User: The target is the protein kinase domain of bovine Tribbles homolog 3.
Target sequence: LGPYVLLEPEEGSRTYRALHCPTGTEYICKVYPACERLAVLEPYWRLPHHGHVARPAEVLAGTQLLYAFFLRPHGDMHSLVRRRRRLPEPEAAALFRQMAAALAHCHQHGLVLRDLKLRRFVFTDRERTKLVLENLEDACVLTGPDDSLWDKHACPAYVGPEILSSRASYSGKAADVWSLGVALFTMLAGHYPFQDSEPALLFGKIRRGAFALPEGLSAPARCLVRCLLRREPTERLTASGILLHPWLR
Starting nanobody, numbered sequentially along the chain: QVQLQESGGGLVQAGGSLRLSCTTSGFTFNLLSLSWFRQAPGEEREFVGAIILGDGKIYYADSVKGRFTISRDNAKNTFYLQMNSLKTEDTAVYYCAANQLNLRRGTFLMYWGQGTQVTVSS

Structure prediction before any mutation:
Amino acid sequence: LGPYVLLEPEEGSRTYRALHCPTGTEYICKVYPACERLAVLEPYWRLPHHGHVARPAEVLAGTQLLYAFFLRPHGDMHSLVRRRRRLPEPEAAALFRQMAAALAHCHQHGLVLRDLKLRRFVFTDRERTKLVLENLEDACVLTGPDDSLWDKHACPAYVGPEILSSRASYSGKAADVWSLGVALFTMLAGHYPFQDSEPALLFGKIRRGAFALPEGLSAPARCLVRCLLRREPTERLTASGILLHPWLR
Amino acid sequence: QVQLQESGGGLVQAGGSLRLSCTTSGFTFNLLSLSWFRQAPGEEREFVGAIILGDGKIYYADSVKGRFTISRDNAKNTFYLQMNSLKTEDTAVYYCAANQLNLRRGTFLMYWGQGTQVTVSS
């Protein structure tokens, strides 16, 4: 493994803590079968560098296994919101701008995330002010401008209503934007916009698309959340359009 | 199943030396590295040094560079840590560790010894 020592695996996964011996820096090592090299790396080949998108610091290829090393993050957005509950709007806007910039960059270069959620955004600093989007190897790489997808897997709290209603295709980019809308709501409210312990009831709430914004949010904040959580996918802002919204300017 | 047994720990005065040994036994096919870690009371386990078995390169933590030396004796299946110019902050339980590749499952295993106490008195 070159100059790396692998430590304990994370919970039954192909993800390991790793120590870079020359520098003493701790990394996260993701391990894949060598035959998956092209699929794992294609999202990173497609995507230009961006300050809010994580990339492997190093990739080592063996005869049977591929090792991708990422700098170890300082926590994630899910944990932050869970501990802090609601975020004040200035802090939320600063963090969300970074999340939207990352998604816009991905969409601009033909990547759809499919499983966007707060846990996908991790901090690169101890002060928890700078975010990067992780796990691009799980993204769908589009071959052209058509973003139609048929995969119906997503985290239940973040799934858009169009994914639940039929087996027909859906817009991958619009579905990502809905999920980002769920993330924004959760940052501002401290809870999901659609929640129920019974899956069928949860999906019913999502299909109806009705949610209640908490009291005290500014008009621009309320506006942005409503522009993202549109039942009709074609009515949602694009990821690039989010960056132009008054709440983020 | 790789087994690691440390020995050589003990009490030593500051400025002194100790040599720790780690004997490896059991199924040692596909070992990738041998390393030393230490843990002081109430602290996280700290990297001390390692030998990467593929290329033989040896690395040390900055806190021990120039004072500690790693070596091995393949005939005895033994991995050593020579500790010189010991300081009170070197007091810790020292652990030998090994990384092994499980080709059948495509997973990595980390094996730890039981640890040996090193106490450096002033």

Reply: All structures and effects here are model predictions, untested by experiment.

User: What do the binder substitutions S35->D and Y59->G do?

Reply: Predicted affinity decreases. The mutant adds a negative charge in CDR1 and removes an aromatic ring from CDR2. Neither it nor the start is placed reliably on the target, so contacts cannot explain the loss. The start remains the running best.

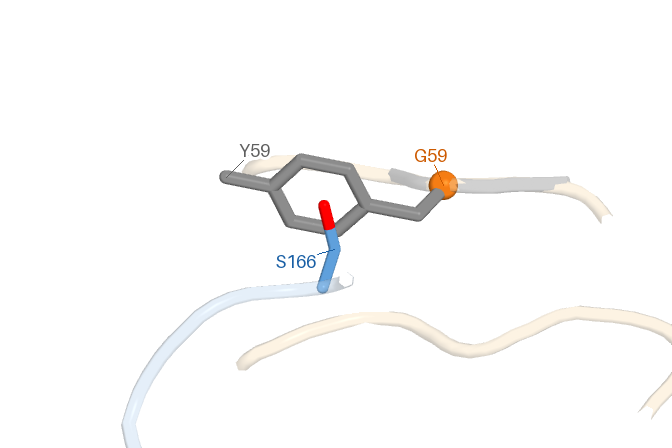
Y59->G near target S166, with the old binder laid onto the new pose, the old side chain gray, the new one orange and target residues blue. Dashes in these pictures mark polar contacts in a single prediction; the description keeps to bonds found in a majority of the models.

User: What about N99->M in CDR3?

Reply: This is expected to reduce affinity and is not kept. A polar amide gives way to a longer, hydrophobic side chain, but the binding arrangement is still too uncertain to say what either touches.

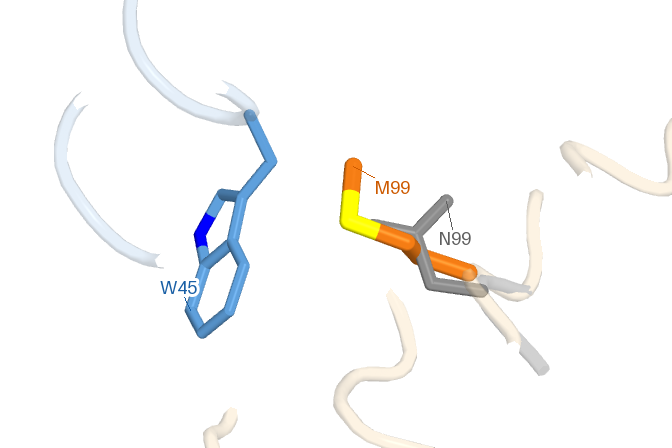
N99->M near target W45, with the old binder laid onto the new pose.

User: And G106->L with M110->V, both in CDR3?

Reply: Predicted affinity increases, making this mutant the running best. The binder now has a well-defined pose, in which its L106 rests against target L65 and its V110 against target L6 and L7. Aliphatic side chains plausibly suit these strand leucines, and replacing glycine may also restrain the loop. Neither substitution can be credited alone.

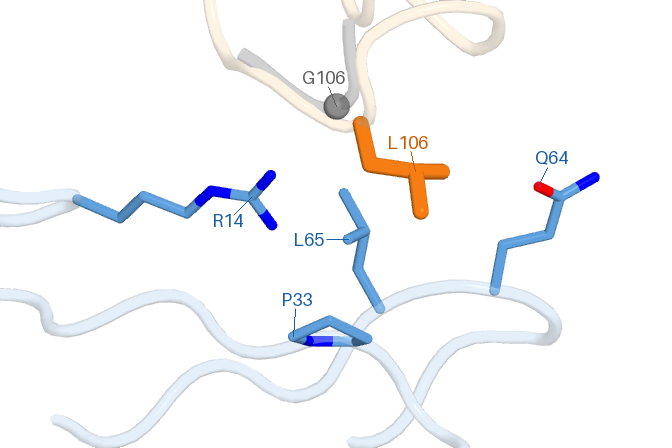
G106->L with target R14, P33, Q64 and L65.

User: From there, how do Y59->H and F108->W fare?

Reply: Predicted affinity is much lower. In the running best, binder Y59 lies against target P3, C21 and P22. F108, in CDR3, contacts target L1, L6 and Y16 and makes a backbone hydrogen bond to Y16. The mutant has no dependable pose. Histidine may cover the prolines less well, or tryptophan may be too bulky; both are dropped.

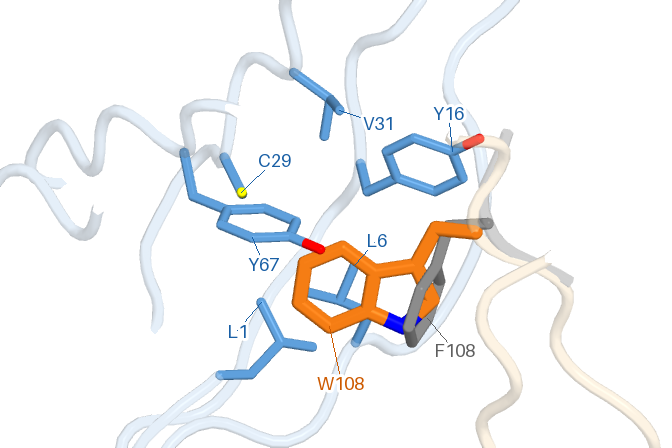
F108->W laid onto the earlier pose, among target L1, L6, Y16, V31 and Y67.

User: What happens with S33->R in CDR1?

Reply: It is expected to reduce affinity sharply, so serine stays. Binder S33 only grazes target V5, and with arginine the complex is no longer modelled with confidence. A long, charged side chain probably fits poorly beside this nonpolar residue.

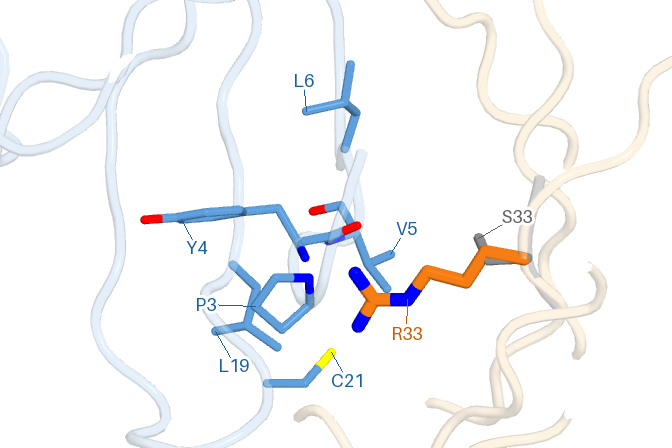
S33->R laid onto the earlier pose, near target Y4, V5, L6 and L19.

User: How about S33->T together with Y59->R?

Reply: Predicted affinity decreases greatly, and the running best stands. Threonine adds a methyl group near target V5, while arginine puts a flexible, charged chain where the tyrosine ring met target P3, C21 and P22. The pose becomes uncertain, and either substitution could be responsible.

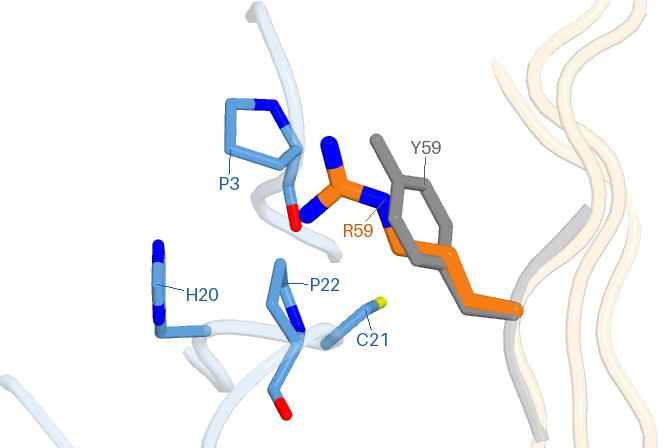
Y59->R laid onto the earlier pose, beside target P3, H20, C21 and P22.

User: What is the effect of L101->M in CDR3?

Reply: Predicted affinity is about the same, and leucine is retained. Both side chains lean on target L65. They are hydrophobic and similar in size, which may explain why the exchange matters so little.

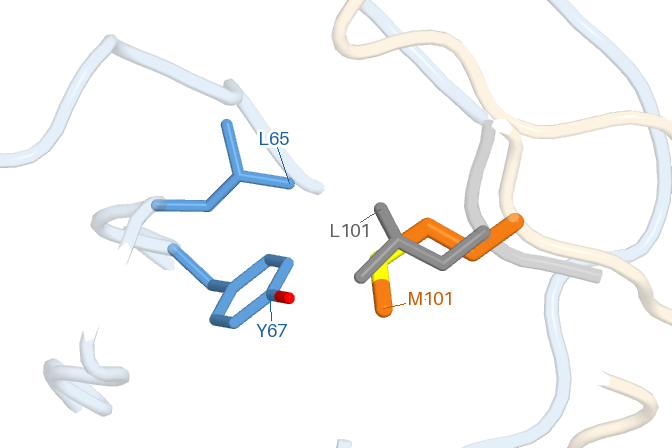
L101->M with target L65 and Y67.

User: And N99->M combined with V110->Y?

Reply: The pair has far lower predicted affinity than the running best. There, binder N99 touches target L6 and hydrogen-bonds to its backbone, while binder V110 sits against target L6 and L7. Methionine's side chain cannot replace that bond, and tyrosine may crowd the leucines. These are inferences, as the mutant cannot be positioned reliably.

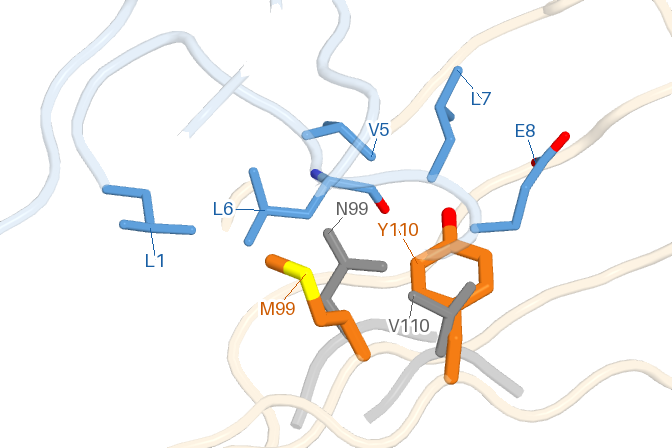
V110->Y and N99->M with target L1, V5, L6, L7 and E8.

User: What does N99->Y do by itself?

Reply: Predicted affinity decreases steeply, so asparagine stays. No clear binding mode remains. Tyrosine can form hydrogen bonds, but its hydroxyl lies much farther out than asparagine's amide. Together with the methionine results, this suggests that the backbone of target L6 is best met by a short polar side chain.

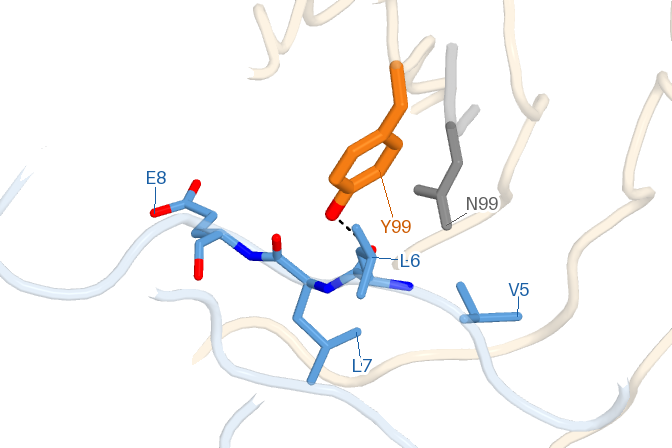
N99->Y with target V5, L6, L7 and E8.

User: How does I52->L in CDR2 fare alongside L106->F?

Reply: This mutant is expected to reduce affinity and is set aside. Beforehand, binder I52 lightly brushes target G2, Y4 and V5, and binder L106 meets target L65. Afterwards, the placement is unreliable. Leucine changes the branching at 52 without adding volume, and phenylalanine adds bulk at 106, but their effects cannot be separated.

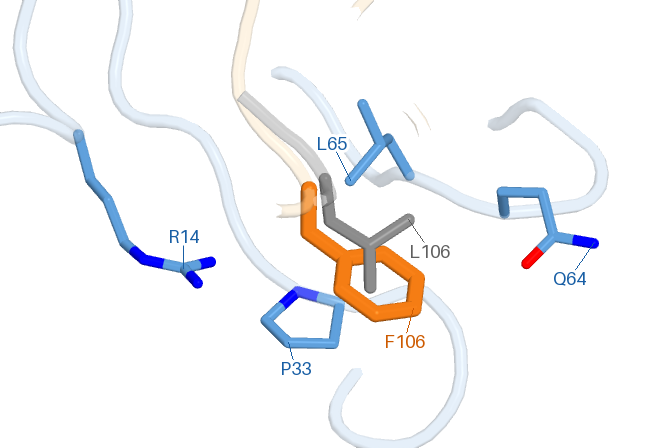
L106->F with target R14, P33, Q64 and L65.

User: What about I52->F with L101->T?

Reply: Predicted affinity is higher, and both substitutions enter the running best. Where isoleucine hardly reached the target, F52 presses against target G2, P3, Y4, V5 and C21. The smaller T101 still contacts target L65. Elsewhere, binder framework residue F37 gains a contact with target V5, while binder L106 loses its contact with target L65. Fuller packing by the broad ring is a plausible reason for the gain, though no mutant isolates it.

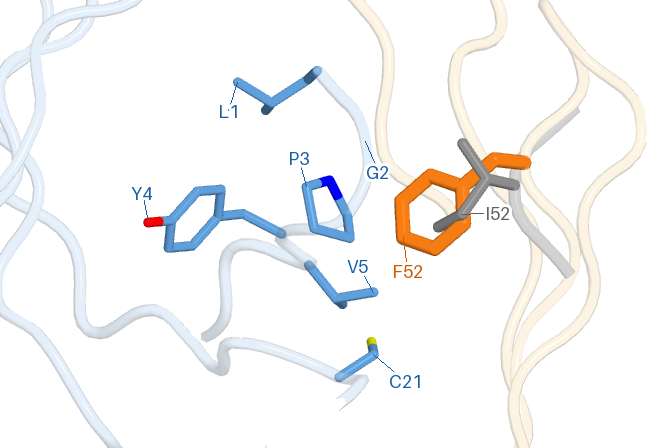
I52->F with target L1, G2, P3, Y4, V5 and C21.

User: On that background, what do Y59->L and N99->M do?

Reply: They are expected to reduce affinity greatly, and neither is kept. The binder gives up both the ring lying on target P3, C21 and P22 and the amide bonded to the backbone of target L6. Its pose is no longer well defined, perhaps because two anchors go at once.

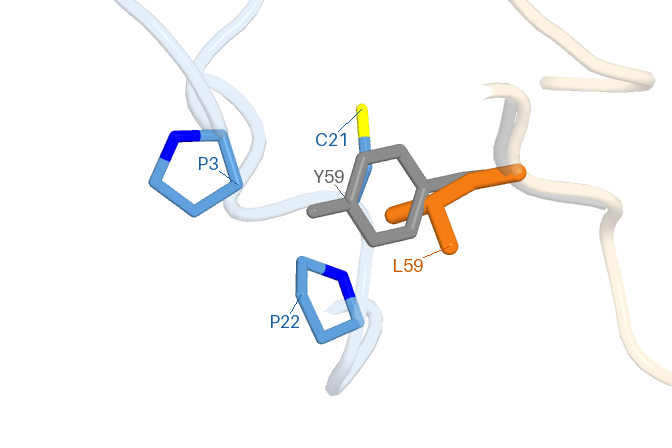
Y59->L laid onto the earlier pose, beside target P3, C21 and P22.

User: And Y59->I alone?

Reply: Predicted affinity is much lower, so tyrosine stays. Isoleucine still touches target P3, C21 and P22, while binder L106 replaces binder T101 against target L65. The contacts alone do not explain so large a loss. A flat aromatic face often stacks well on proline, and a branched aliphatic chain may be a poor substitute.

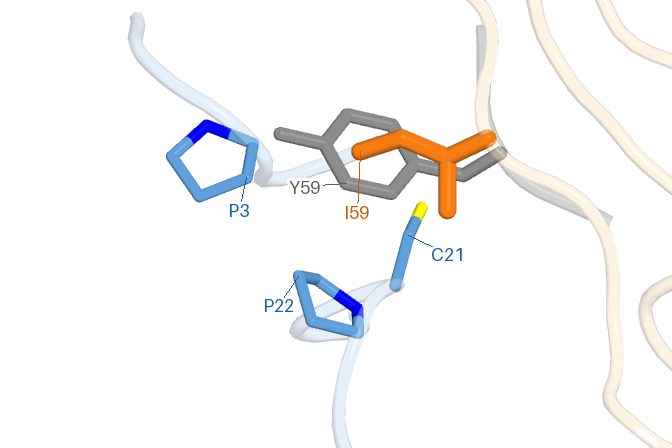
Y59->I with target P3, C21 and P22.

User: What happens with F108->V?

Reply: This substitution is expected to enhance affinity and joins the running best. Valine keeps the contacts with target L6 and Y16, including the backbone hydrogen bond, and trades target L1 and Y67 for V31. Binder R105 and L106 gain backbone hydrogen bonds to target R14, and L106 again meets target L65. The smaller side chain may let CDR3 settle more closely onto the target.

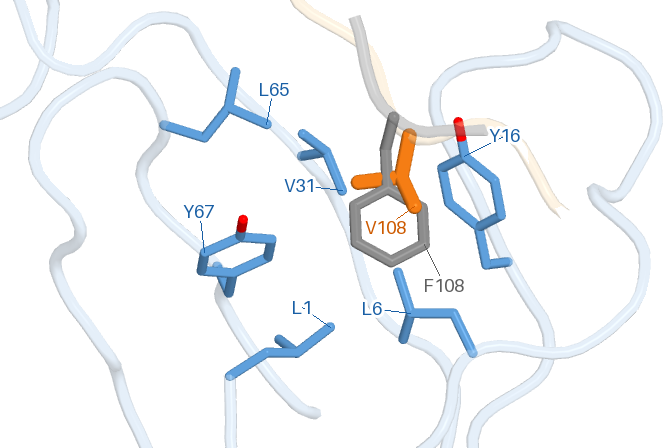
F108->V with target L1, L6, Y16, V31, L65 and Y67.

User: How about Y59->K with T101->N?

Reply: Predicted affinity decreases sharply, leaving the running best unchanged. Binder K59 only skims target C21 and loses tyrosine's contacts with both prolines. Binder N101 hydrogen-bonds to target Y67, where threonine had rested on target L65. Binder V110 also gains target L6, while binder T107 loses target R14. Losing the ring probably outweighs the gains, although N101 could contribute to the decline.

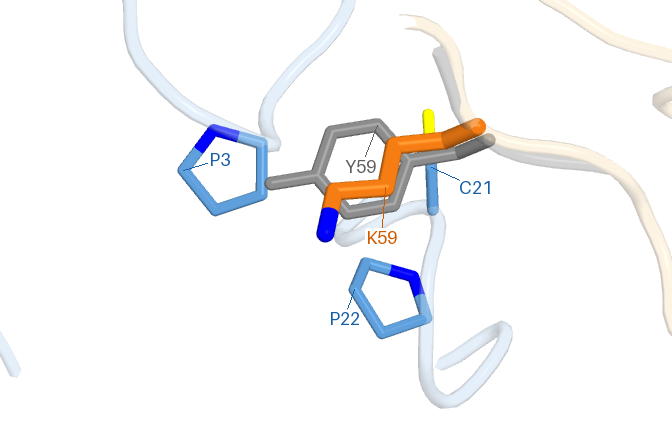
Y59->K with target P3, C21 and P22.

User: Which design is best overall?

Reply: It carries I52->F, L101->T, G106->L, F108->V and M110->V. Its predicted affinity is far higher than the start's, and its interface is modelled with confidence.
Final sequence: QVQLQESGGGLVQAGGSLRLSCTTSGFTFNLLSLSWFRQAPGEEREFVGAIFLGDGKIYYADSVKGRFTISRDNAKNTFYLQMNSLKTEDTAVYYCAANQTNLRRLTVLVYWGQGTQVTVSS

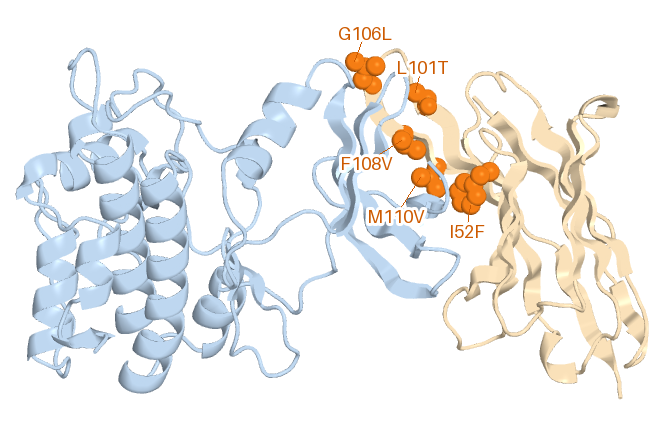
The whole final complex, with the target pale blue, the binder pale orange and the side chains that differ from the start as orange spheres.

User: What does this target want from a binder?

Reply: The predictions favor a mostly hydrophobic surface with a few hydrogen bonds involving backbone. In CDR2, they favor aromatic rings: Y59 against target P3, C21 and P22, and F52 across target L1 through V5, though F52 is only assessed together with T101. Binder framework residues F37 and F47 extend this surface onto target V5, L7, L19 and C21.

In CDR3, they favor the short amide of N99 at the backbone of target L6, and a compact V108 against target L6, Y16 and V31. The aliphatic L106 and V110, supported as a pair, cover target P33 and L65, and L7 and Y16, respectively, while the loop's backbone bonds to target R14 and Y16. Binder position 101 seems more tolerant, with leucine, methionine and threonine all reaching target L65.

The predictions argue against replacing binder Y59, putting methionine or tyrosine at 99, or placing arginine at 33. Bulkier rings, namely F106, W108 and Y110, also look unfavorable, but each appears only alongside another substitution.